The target is a bacterial DUF3024 domain-containing protein.

Target sequence: MKEILDKYKDIIKKYEILVWDSEPLAYRFKAIITFMDDSRLLIKDYTFPHGRKYSFHWQDRNSHLIIRWDNAMHWKDIDTFPHHKHEKASISSSKEVTLEDILNHIYEILNDGH

Starting minibinder sequence: NMSYAQRDLLSSREGTLLVIIDDDDVAYEVVDLVAEGRYDDAFDLVKANVNREDVGMLPTVRALIDEFAREVERERAQ

The two are predicted to dock like this:
């Protein structure tokens, strides 16, 4: 985990780990990353024997959604169900993603803004 | 029916709630209560279901609900 955060340290202003534990049948990670533009990524990434439950919520400095990736079983009509992403009020397909995928995506967006 | 701005605000609350509440059905119930203008009921449900590690987020959640309520009122006054 710290290796991934160090890889993207150029865009990370600070981060806060709220949960980082592993049990015989569960791995749980929760954190908040603040980026150099004051946007934030709220992270919930749980791994169980029967599946993974995640929410990666990227919001701007005013706490308004930029992009969210999650696998909540609410949007059953998407062809990548349960994996999906939200941009503003729009929902679309998404592959299953890792924190590294998310940070790489954010890195590209923040650097393309130059 | 909600404006586009109201829907954008609500989508942002949805994402925060999915992080701090592990039962996704409860998180979406909170979203529905906010959309219906039942703001105190929504916050009560958050308090009853927020993960222990996220209790410090409760003031932020209250502020986010209040922001949505202010946007609803601003649009009604136009």
């Amino acid at each position: 985990m710290k290796e991934i955060l160090d890889k993207y340290k150029d865009i990370i202003k600070k981060y806060e780990i709220l949960v980082w534990d592993s049990e015989p049948l569960a791995y749980r990670f929760k954190a908040i990353i603040t980026f150099m533009d004051d946007s934030r990524l709220l992270i919930k990434d749980y791994t169980f024997p029967h599946g993974r439950k995640y929410s990666f919520h990227w919001q701007d400095r005013n706490s308004h959604l930029i992009i969210r990736w999650d696998n909540a079983m609410h949007w059953k009509d998407i062809d990548t169900f349960p994996h999906h992403k939200h941009e503003k009020a729009s929902i679309s397909s998404s592959k299953e993603v890792t924190l590294e995928d998310i940070l790489n995506h954010i890195y590209e967006i923040l650097n393309d803004g130059h | 029916n909600m404006s586009y701005a109201q829907r954008d605000l609500l989508s942002s609350r949805e994402g925060t709630l999915l992080v701090i509440i592990d039962d996704d059905d409860v998180a979406y119930e909170v979203v529905d209560l906010v959309a219906e203008g039942r703001y105190d009921d929504a916050f009560d449900l958050v308090k009853a279901n927020v993960n222990r590690e996220d209790v410090g987020m409760l003031p932020t959640v209250r502020a986010l609900i209040d922001e949505f309520a202010r946007e609803v009122e601003r649009e009604r006054a136009q």

All structures and binding outcomes here are computed predictions, not laboratory measurements.

## Step 1: Thr16Leu

Is the Thr16Leu variant predicted to be worse at binding the target than the starting design?

Result: No, it is predicted to be better. In the binder's first helix, Thr16 only grazes target His57 and Gln59. Leu16 rests against His57 and hydrogen-bonds to it through the backbone. Binder Ser11 and Val19 gain contacts with target Arg68 and Ser55 respectively, while contacts with target Lys88 and Ala89 disappear. Leucine is larger and better suited to a helix, which may help seat this segment. The variant becomes the incumbent, the best design so far.

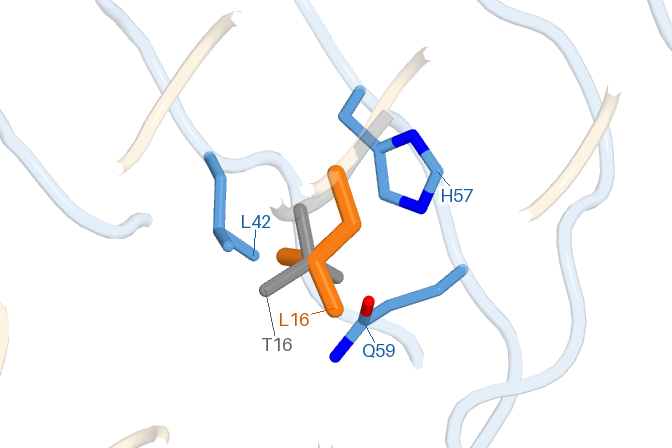
Thr16Leu beside target Leu42, His57 and Gln59, with the old side chain gray, the new one orange and target residues blue. Here and below, any dashes link polar atoms that lie close in one sampled model; the discussion ignores those that don't recur across predictions.

## Step 2: Glu53Trp and Asp54Lys

Is the Glu53Trp/Asp54Lys variant expected to be worse at binding than the incumbent?

Result: Yes, it is expected to be far worse. Both acidic residues of this binder loop form salt bridges with target Lys30, and Glu53 also lies against target Leu18 and Val19. The variant cannot be placed reliably on the target. Removing both negative charges and adding a positive one plausibly turns attraction to Lys30 into repulsion. Neither substitution is kept.

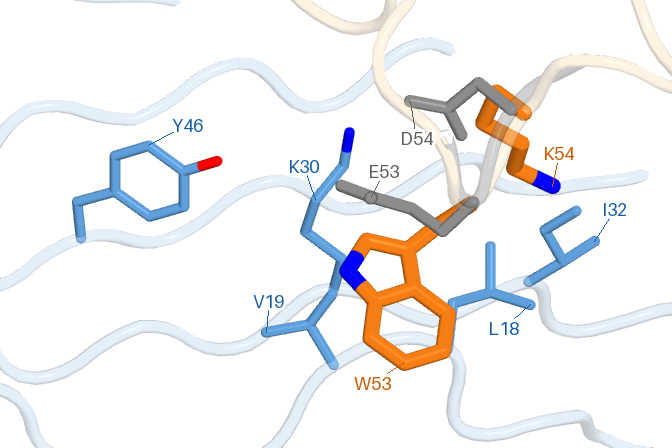
Glu53Trp and Asp54Lys overlaid on the incumbent's pose, with target Leu18, Val19, Lys30, Ile32 and Tyr46.

## Step 3: Leu18Val and Val19Ile

What is the net effect on predicted binding when the incumbent is altered to give the Leu18Val/Val19Ile variant?

Result: A large net loss in predicted binding. Binder residue 18 keeps its backbone hydrogen bond to target Lys44 but loses its packing against target Ala72. Ile19 touches more of the target than Val19 does, adding Lys44 and His57, yet binder Leu16 and Ser11 lose their bonds to target His57 and Arg68. The altered shapes may unseat the first helix. The incumbent stays.

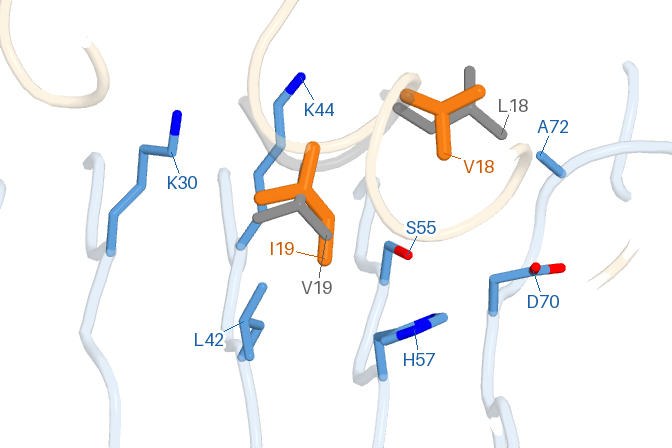
Leu18Val and Val19Ile among target Lys30, Leu42, Lys44, Ser55, His57 and Ala72.

## Step 4: Asp8Ser

Is the Asp8Ser variant modelled as worse at binding the target than the incumbent?

Result: Yes, it is modelled as worse. The substitution removes a negative charge from the first helix, but neither the incumbent's aspartate nor the serine holds a lasting contact with the target. The contacts leave this loss unexplained, and the variant is set aside.

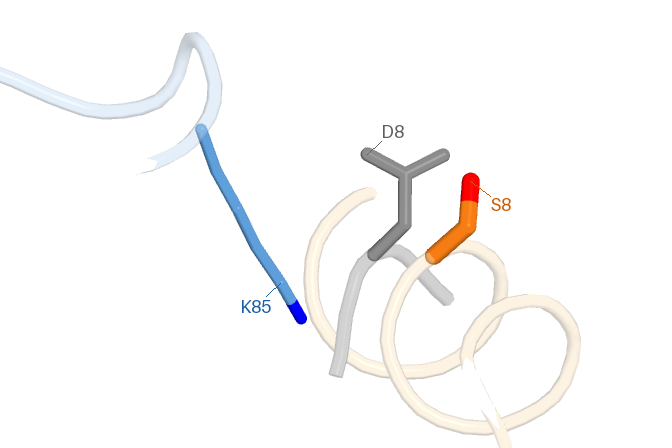
Asp8Ser shown with target Lys85.

## Step 5: Asp54Tyr

Is the Asp54Tyr variant predicted to be worse at binding than the incumbent?

Result: Yes, the prediction is far worse. Binder Asp54 pairs with the positive charge of target Lys30, which a bulky, neutral tyrosine cannot do in the same way. No dependable bound arrangement emerges, so the new contacts are unknown, but the missing salt bridge is a likely cause. Asp54 stays.

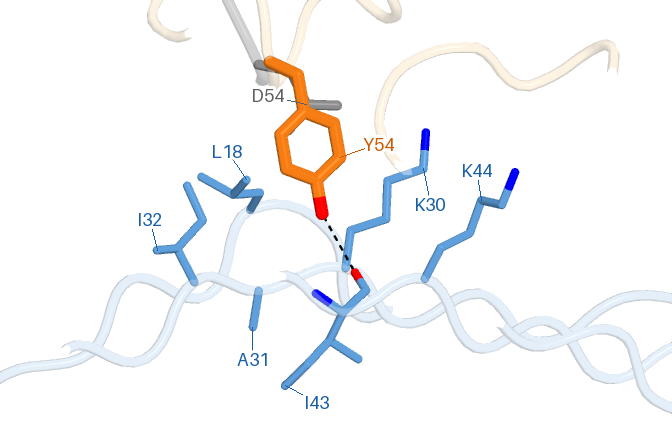
Asp54Tyr with target Leu18, Lys30, Ile32, Ile43 and Lys44.

## Step 6: Leu64Ile

What is the net effect on computed binding when the incumbent takes on Leu64Ile?

Result: A large net loss in computed binding. Leu64, in the binder's fourth helix, brushes target Ser63 and His64, whereas Ile64 makes no consistent contact. The binder shifts, parting its Glu67 from target His64 and undoing its Leu16 packing against target His57. Isoleucine branches closer to the backbone and may disturb how this helix sits. Leu64 is retained.

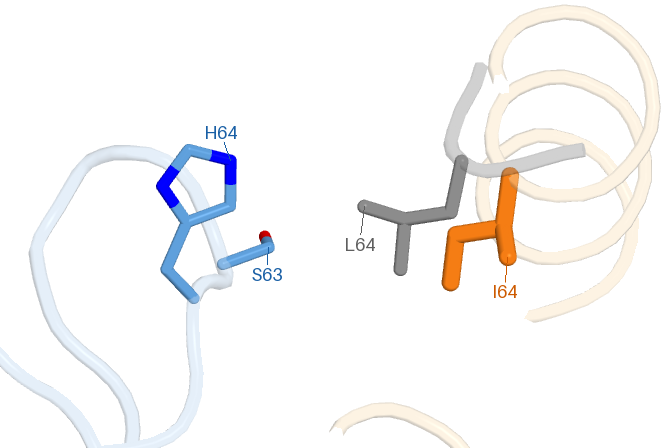
Leu64Ile near target Ser63 and His64.

## Step 7: Ile20Met

Is the Ile20Met variant expected to be worse at binding the target than the incumbent?

Result: Yes, it is expected to be worse. At the end of the first helix, binder Ile20 lightly touches target Lys30, and methionine loses even that. So faint a contact explains little, though the more flexible side chain might support the helix end less well. The incumbent stands.

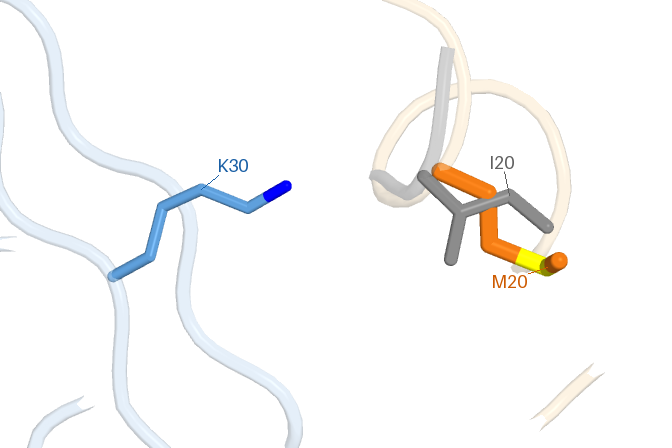
Ile20Met near target Lys30.

## Step 8: Asp8Ser and Ser11Asp

Is the Asp8Ser/Ser11Asp variant predicted to be worse at binding than the incumbent?

Result: No, it's predicted to be better. Binder position 8 still has no stable partner. Further along the first helix, Ser11 has a backbone hydrogen bond to target Arg68, while Asp11 merely skims that residue and forms no salt bridge. Since Asp8Ser alone does harm on the same incumbent, the gain appears to come from Ser11Asp, at least in this pairing, although the contacts do not show why. Both substitutions are carried forward.

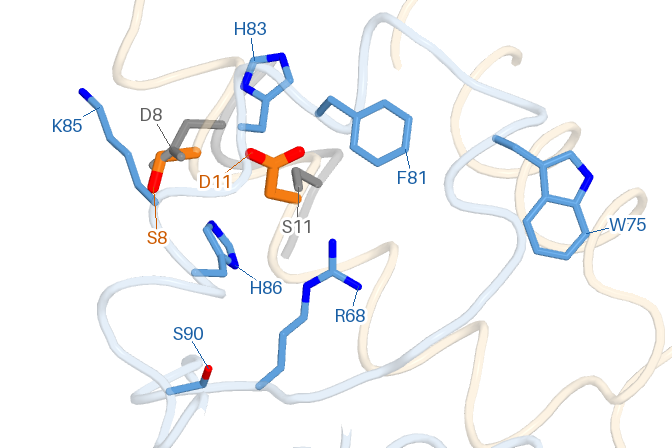
Asp8Ser and Ser11Asp with target residues including Arg68, Trp75, Phe81, Lys85 and His86.

## Step 9: Arg7Tyr and Glu53Asp

What is the net effect on modelled binding when the incumbent is altered to give the Arg7Tyr/Glu53Asp variant?

Result: A large net loss in modelled binding. Binder Arg7 has no regular target contact, whereas Glu53 lies across target Leu18, Val19 and Lys30 and forms a salt bridge with the lysine. The variant's placement is uncertain. Aspartate keeps the charge but is one carbon shorter, so reach may matter, though Arg7Tyr could also contribute. Both are dropped.

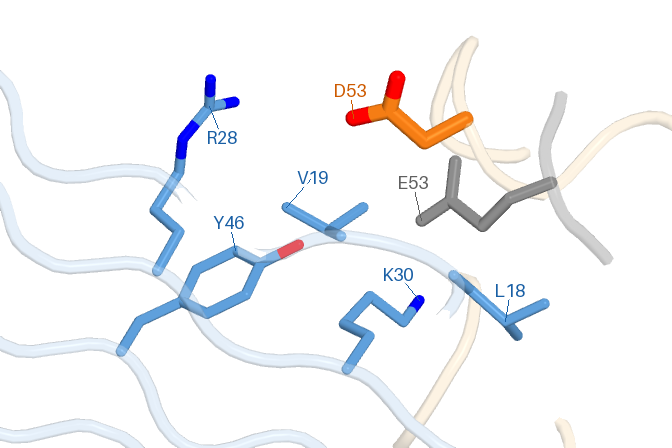
Glu53Asp with target Leu18, Val19, Arg28, Lys30 and Tyr46.

## Step 10: Asp54Tyr

Is the Asp54Tyr variant predicted to be worse at binding the target than the incumbent, now that both carry Ser8 and Asp11?

Result: Yes, it is predicted to be far worse. This time Tyr54 settles against target Leu18, Lys30 and Ile32 and hydrogen-bonds to the backbone of target Ile43. With the Asp54 salt bridge gone, binder Asp22 switches from target Lys44 to Lys30, binder Asp24 pairs with Lys44, and binder Val19 loses its bond to Lys30. The added packing apparently cannot make up for the disrupted charge pairing. Asp54 stays.

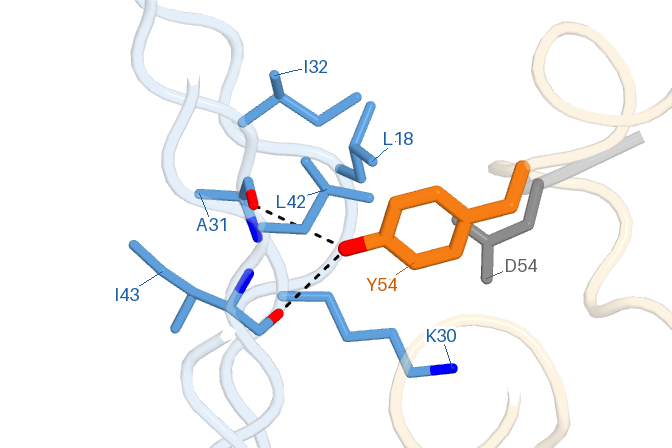
Asp54Tyr among target Leu18, Lys30, Ala31, Ile32, Leu42 and Ile43.

## Step 11: Leu16Lys and Asp22Met

Is the Leu16Lys/Asp22Met variant expected to be worse at binding than the incumbent?

Result: Yes, it is expected to be far worse. Binder Leu16 sits against target His57. Asp22, in the loop after the first helix, makes a salt bridge with target Lys44 and hydrogen bonds with target Tyr46 and Lys53. The variant has no trustworthy docked position. Removing an acid and adding a lysine probably suits this lysine-rich surface poorly, but the two effects cannot be separated. Neither is kept.

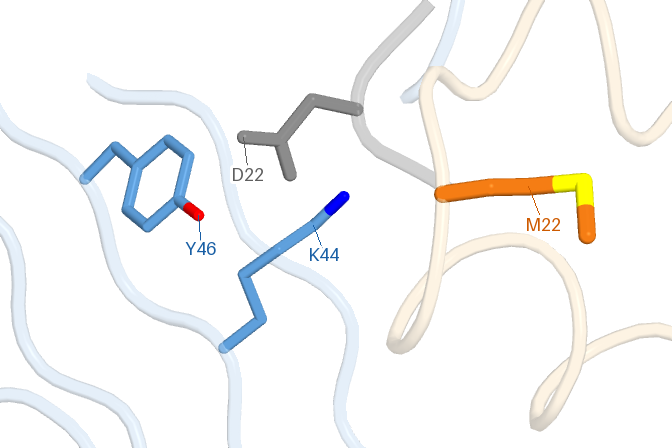
Asp22Met overlaid on the incumbent's pose, with target Lys44 and Tyr46.

## Step 12: Tyr4Leu and Ile21Thr

What is the net effect on predicted binding when Tyr4Leu and Ile21Thr enter the incumbent?

Result: A large net loss in predicted binding. Neither residue at binder position 4 engages the target steadily, and loop residue 21 keeps its backbone hydrogen bond to target Lys44. Binder Ser12 gains a bond to target Leu65, but binder Glu14 and Asp22 stop packing against target Arg68 and Tyr46 respectively. The smaller side chains may act indirectly, through the binder's own shape. The incumbent stays.

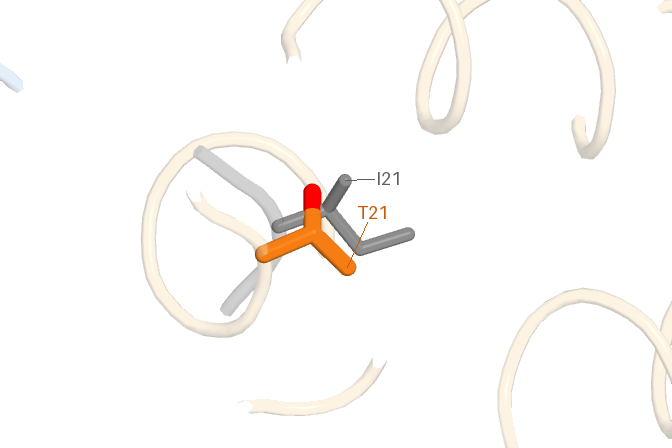
Ile21Thr, with no target residue near enough to draw.

## Step 13: Tyr4His and Glu67Asp

Is the Tyr4His/Glu67Asp variant modelled as worse at binding the target than the incumbent?

Result: Yes, it is modelled as worse. Binder position 4 again has no lasting contact. Glu67, in the fourth helix, leans on target His64 and hydrogen-bonds to it, while the shorter Asp67 hardly reaches it. Lost reach is a reasonable explanation, though Tyr4His may share the blame. Both are discarded.

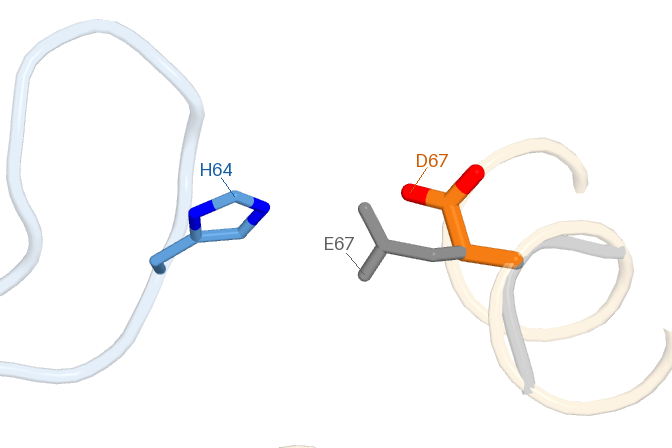
Glu67Asp beside target His64.

## Step 14: Arg13Ile

Is the Arg13Ile variant predicted to be worse at binding than the incumbent?

Result: No, it's predicted to be better. Neither side chain at this first-helix position contacts the target consistently. Neighbouring binder Ser12 gains packing against target His64 and a hydrogen bond to the backbone of target Leu65, while binder Leu16 lets go of target His57. The benefit seems indirect, perhaps from a resettled helix or less positive charge near a basic surface. Arg13Ile joins the incumbent.

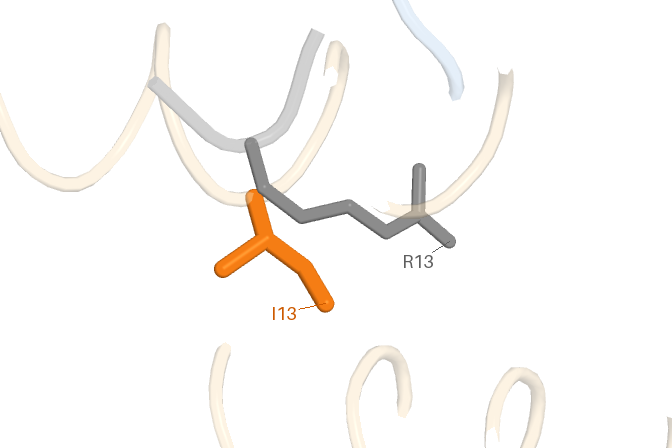
Arg13Ile, with no target residue close enough to show.

## Step 15: Gly15Tyr

What is the net effect on computed binding when the incumbent is altered to give the Gly15Tyr variant?

Result: A large net loss in computed binding. Binder Gly15 makes only glancing contact with target Ser55, His57 and Arg68. Tyrosine presses against target Leu65, Arg68 and His86 and adds hydrogen bonds. However, binder Glu14 loses its salt bridge with Arg68, and binder Ile21 its backbone bond to target Lys44. The ring may wedge the first helix out of a position that tiny glycine allows. Gly15 stays.

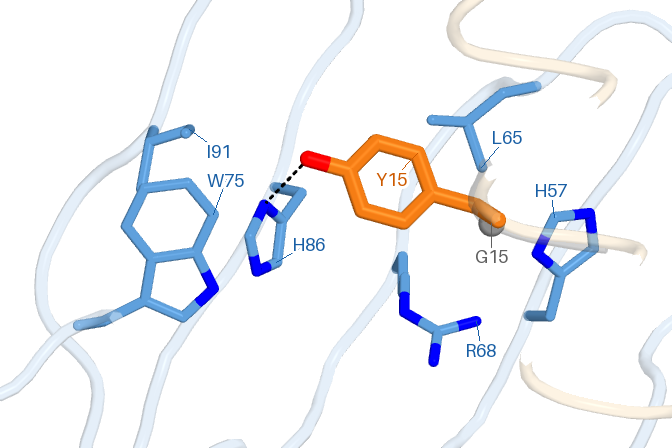
Gly15Tyr among target His57, Leu65, Arg68, Trp75, His86 and Ile91.

## Step 16: Glu14Lys and Glu67Arg

Is the Glu14Lys/Glu67Arg variant expected to be worse at binding the target than the incumbent?

Result: Yes, it is expected to be far worse. Where binder Glu14 forms a salt bridge with target Arg68, Lys14 brings two positive charges together. Binder Arg67 still lies against target His64 but lacks the glutamate's hydrogen bond. Both charge reversals plausibly contribute, and neither is kept.

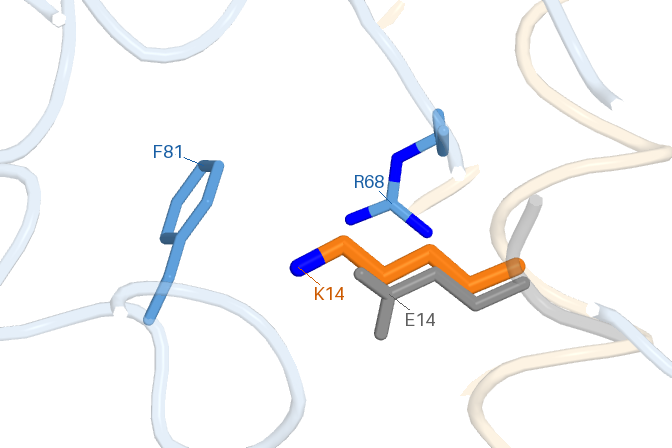
Glu14Lys with target Arg68 and Phe81.

## Step 17: Leu18Pro and Asp24Tyr

Is the Leu18Pro/Asp24Tyr variant predicted to be worse at binding than the incumbent?

Result: Yes, the prediction is worse. Binder Pro18 preserves the backbone bond to target Lys44. In the second helix, Tyr24 trades a salt bridge with target Lys53 for a faint touch on Lys44. New backbone bonds form to target Arg68 and His57, but binder Ile21 and Asp22 lose hydrogen bonds to target Lys44 and Tyr46 respectively. The missing charge, or proline's tendency to distort helices, could be responsible. The incumbent stands.

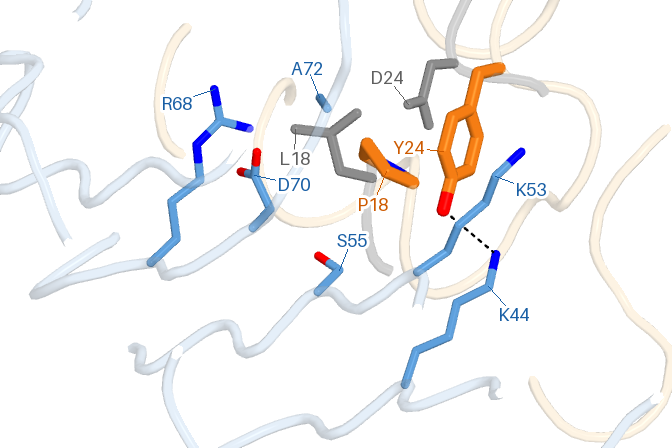
Leu18Pro and Asp24Tyr with target Lys44, Lys53, Ser55, Arg68, Asp70 and Ala72.

## Step 18: Asp11Gly

What is the net effect on predicted binding when the incumbent takes on Asp11Gly?

Result: Essentially no net effect is predicted. Binder Asp11 grazes target Leu65 and Arg68, and glycine grazes only Leu65. This suggests that the gain in step 8 does not rest on a negative charge at this position. The incumbent keeps Asp11.

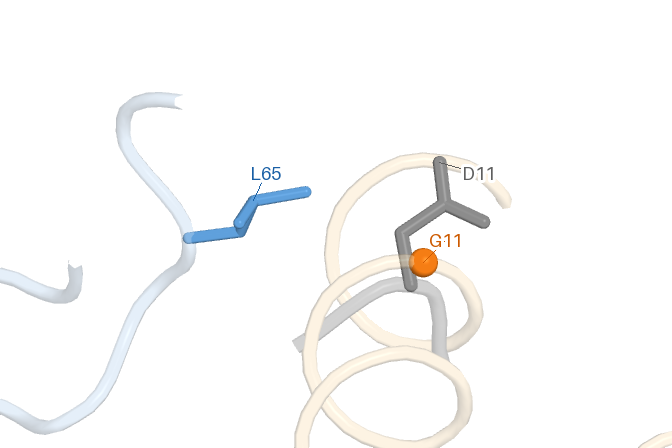
Asp11Gly near target Leu65.

## What the target wants

The best design carries Asp8Ser, Ser11Asp, Arg13Ile and Thr16Leu. It is predicted to bind far better than the starting design, and its interface is modelled with confidence.

Final sequence: NMSYAQRSLLDSIEGLLLVIIDDDDVAYEVVDLVAEGRYDDAFDLVKANVNREDVGMLPTVRALIDEFAREVERERAQ

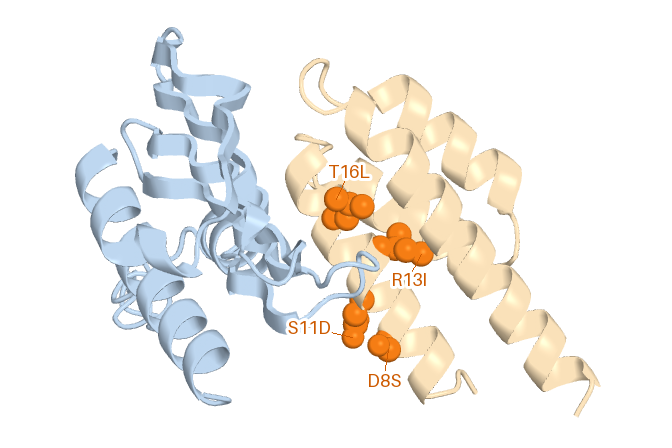
The final complex, with the target pale blue, the binder pale orange and side chains that differ from the start as orange spheres.

The predictions favor acidic binder side chains facing the target's positive charges: Glu14 with Arg68, Asp22 with Lys44, Asp24 with Lys53, and Glu53 and Asp54 with Lys30. Binder Glu67 adds a hydrogen bond to target His64. Glutamate's length appears useful at positions 53 and 67, although among these acids only Asp54 is tested alone.

Binder Leu18, Val19 and Ile21 supply backbone bonds to target Lys44 and Lys30, binder Val19 and Met57 provide nonpolar cover for target Leu42, and binder Ser12 meets target His64 and Leu65. In the binder, the predictions also favor glycine over tyrosine at 15, leucine at 16 and 64, and isoleucine at 13 and 20, even where direct contact is slight or absent. Position 11 accepts aspartate or glycine.

They disfavor removing or reversing the paired negative charges and adding aromatic bulk that gains contacts at the cost of salt bridges. Even a swap between similar hydrophobic side chains can carry a large predicted cost against this target.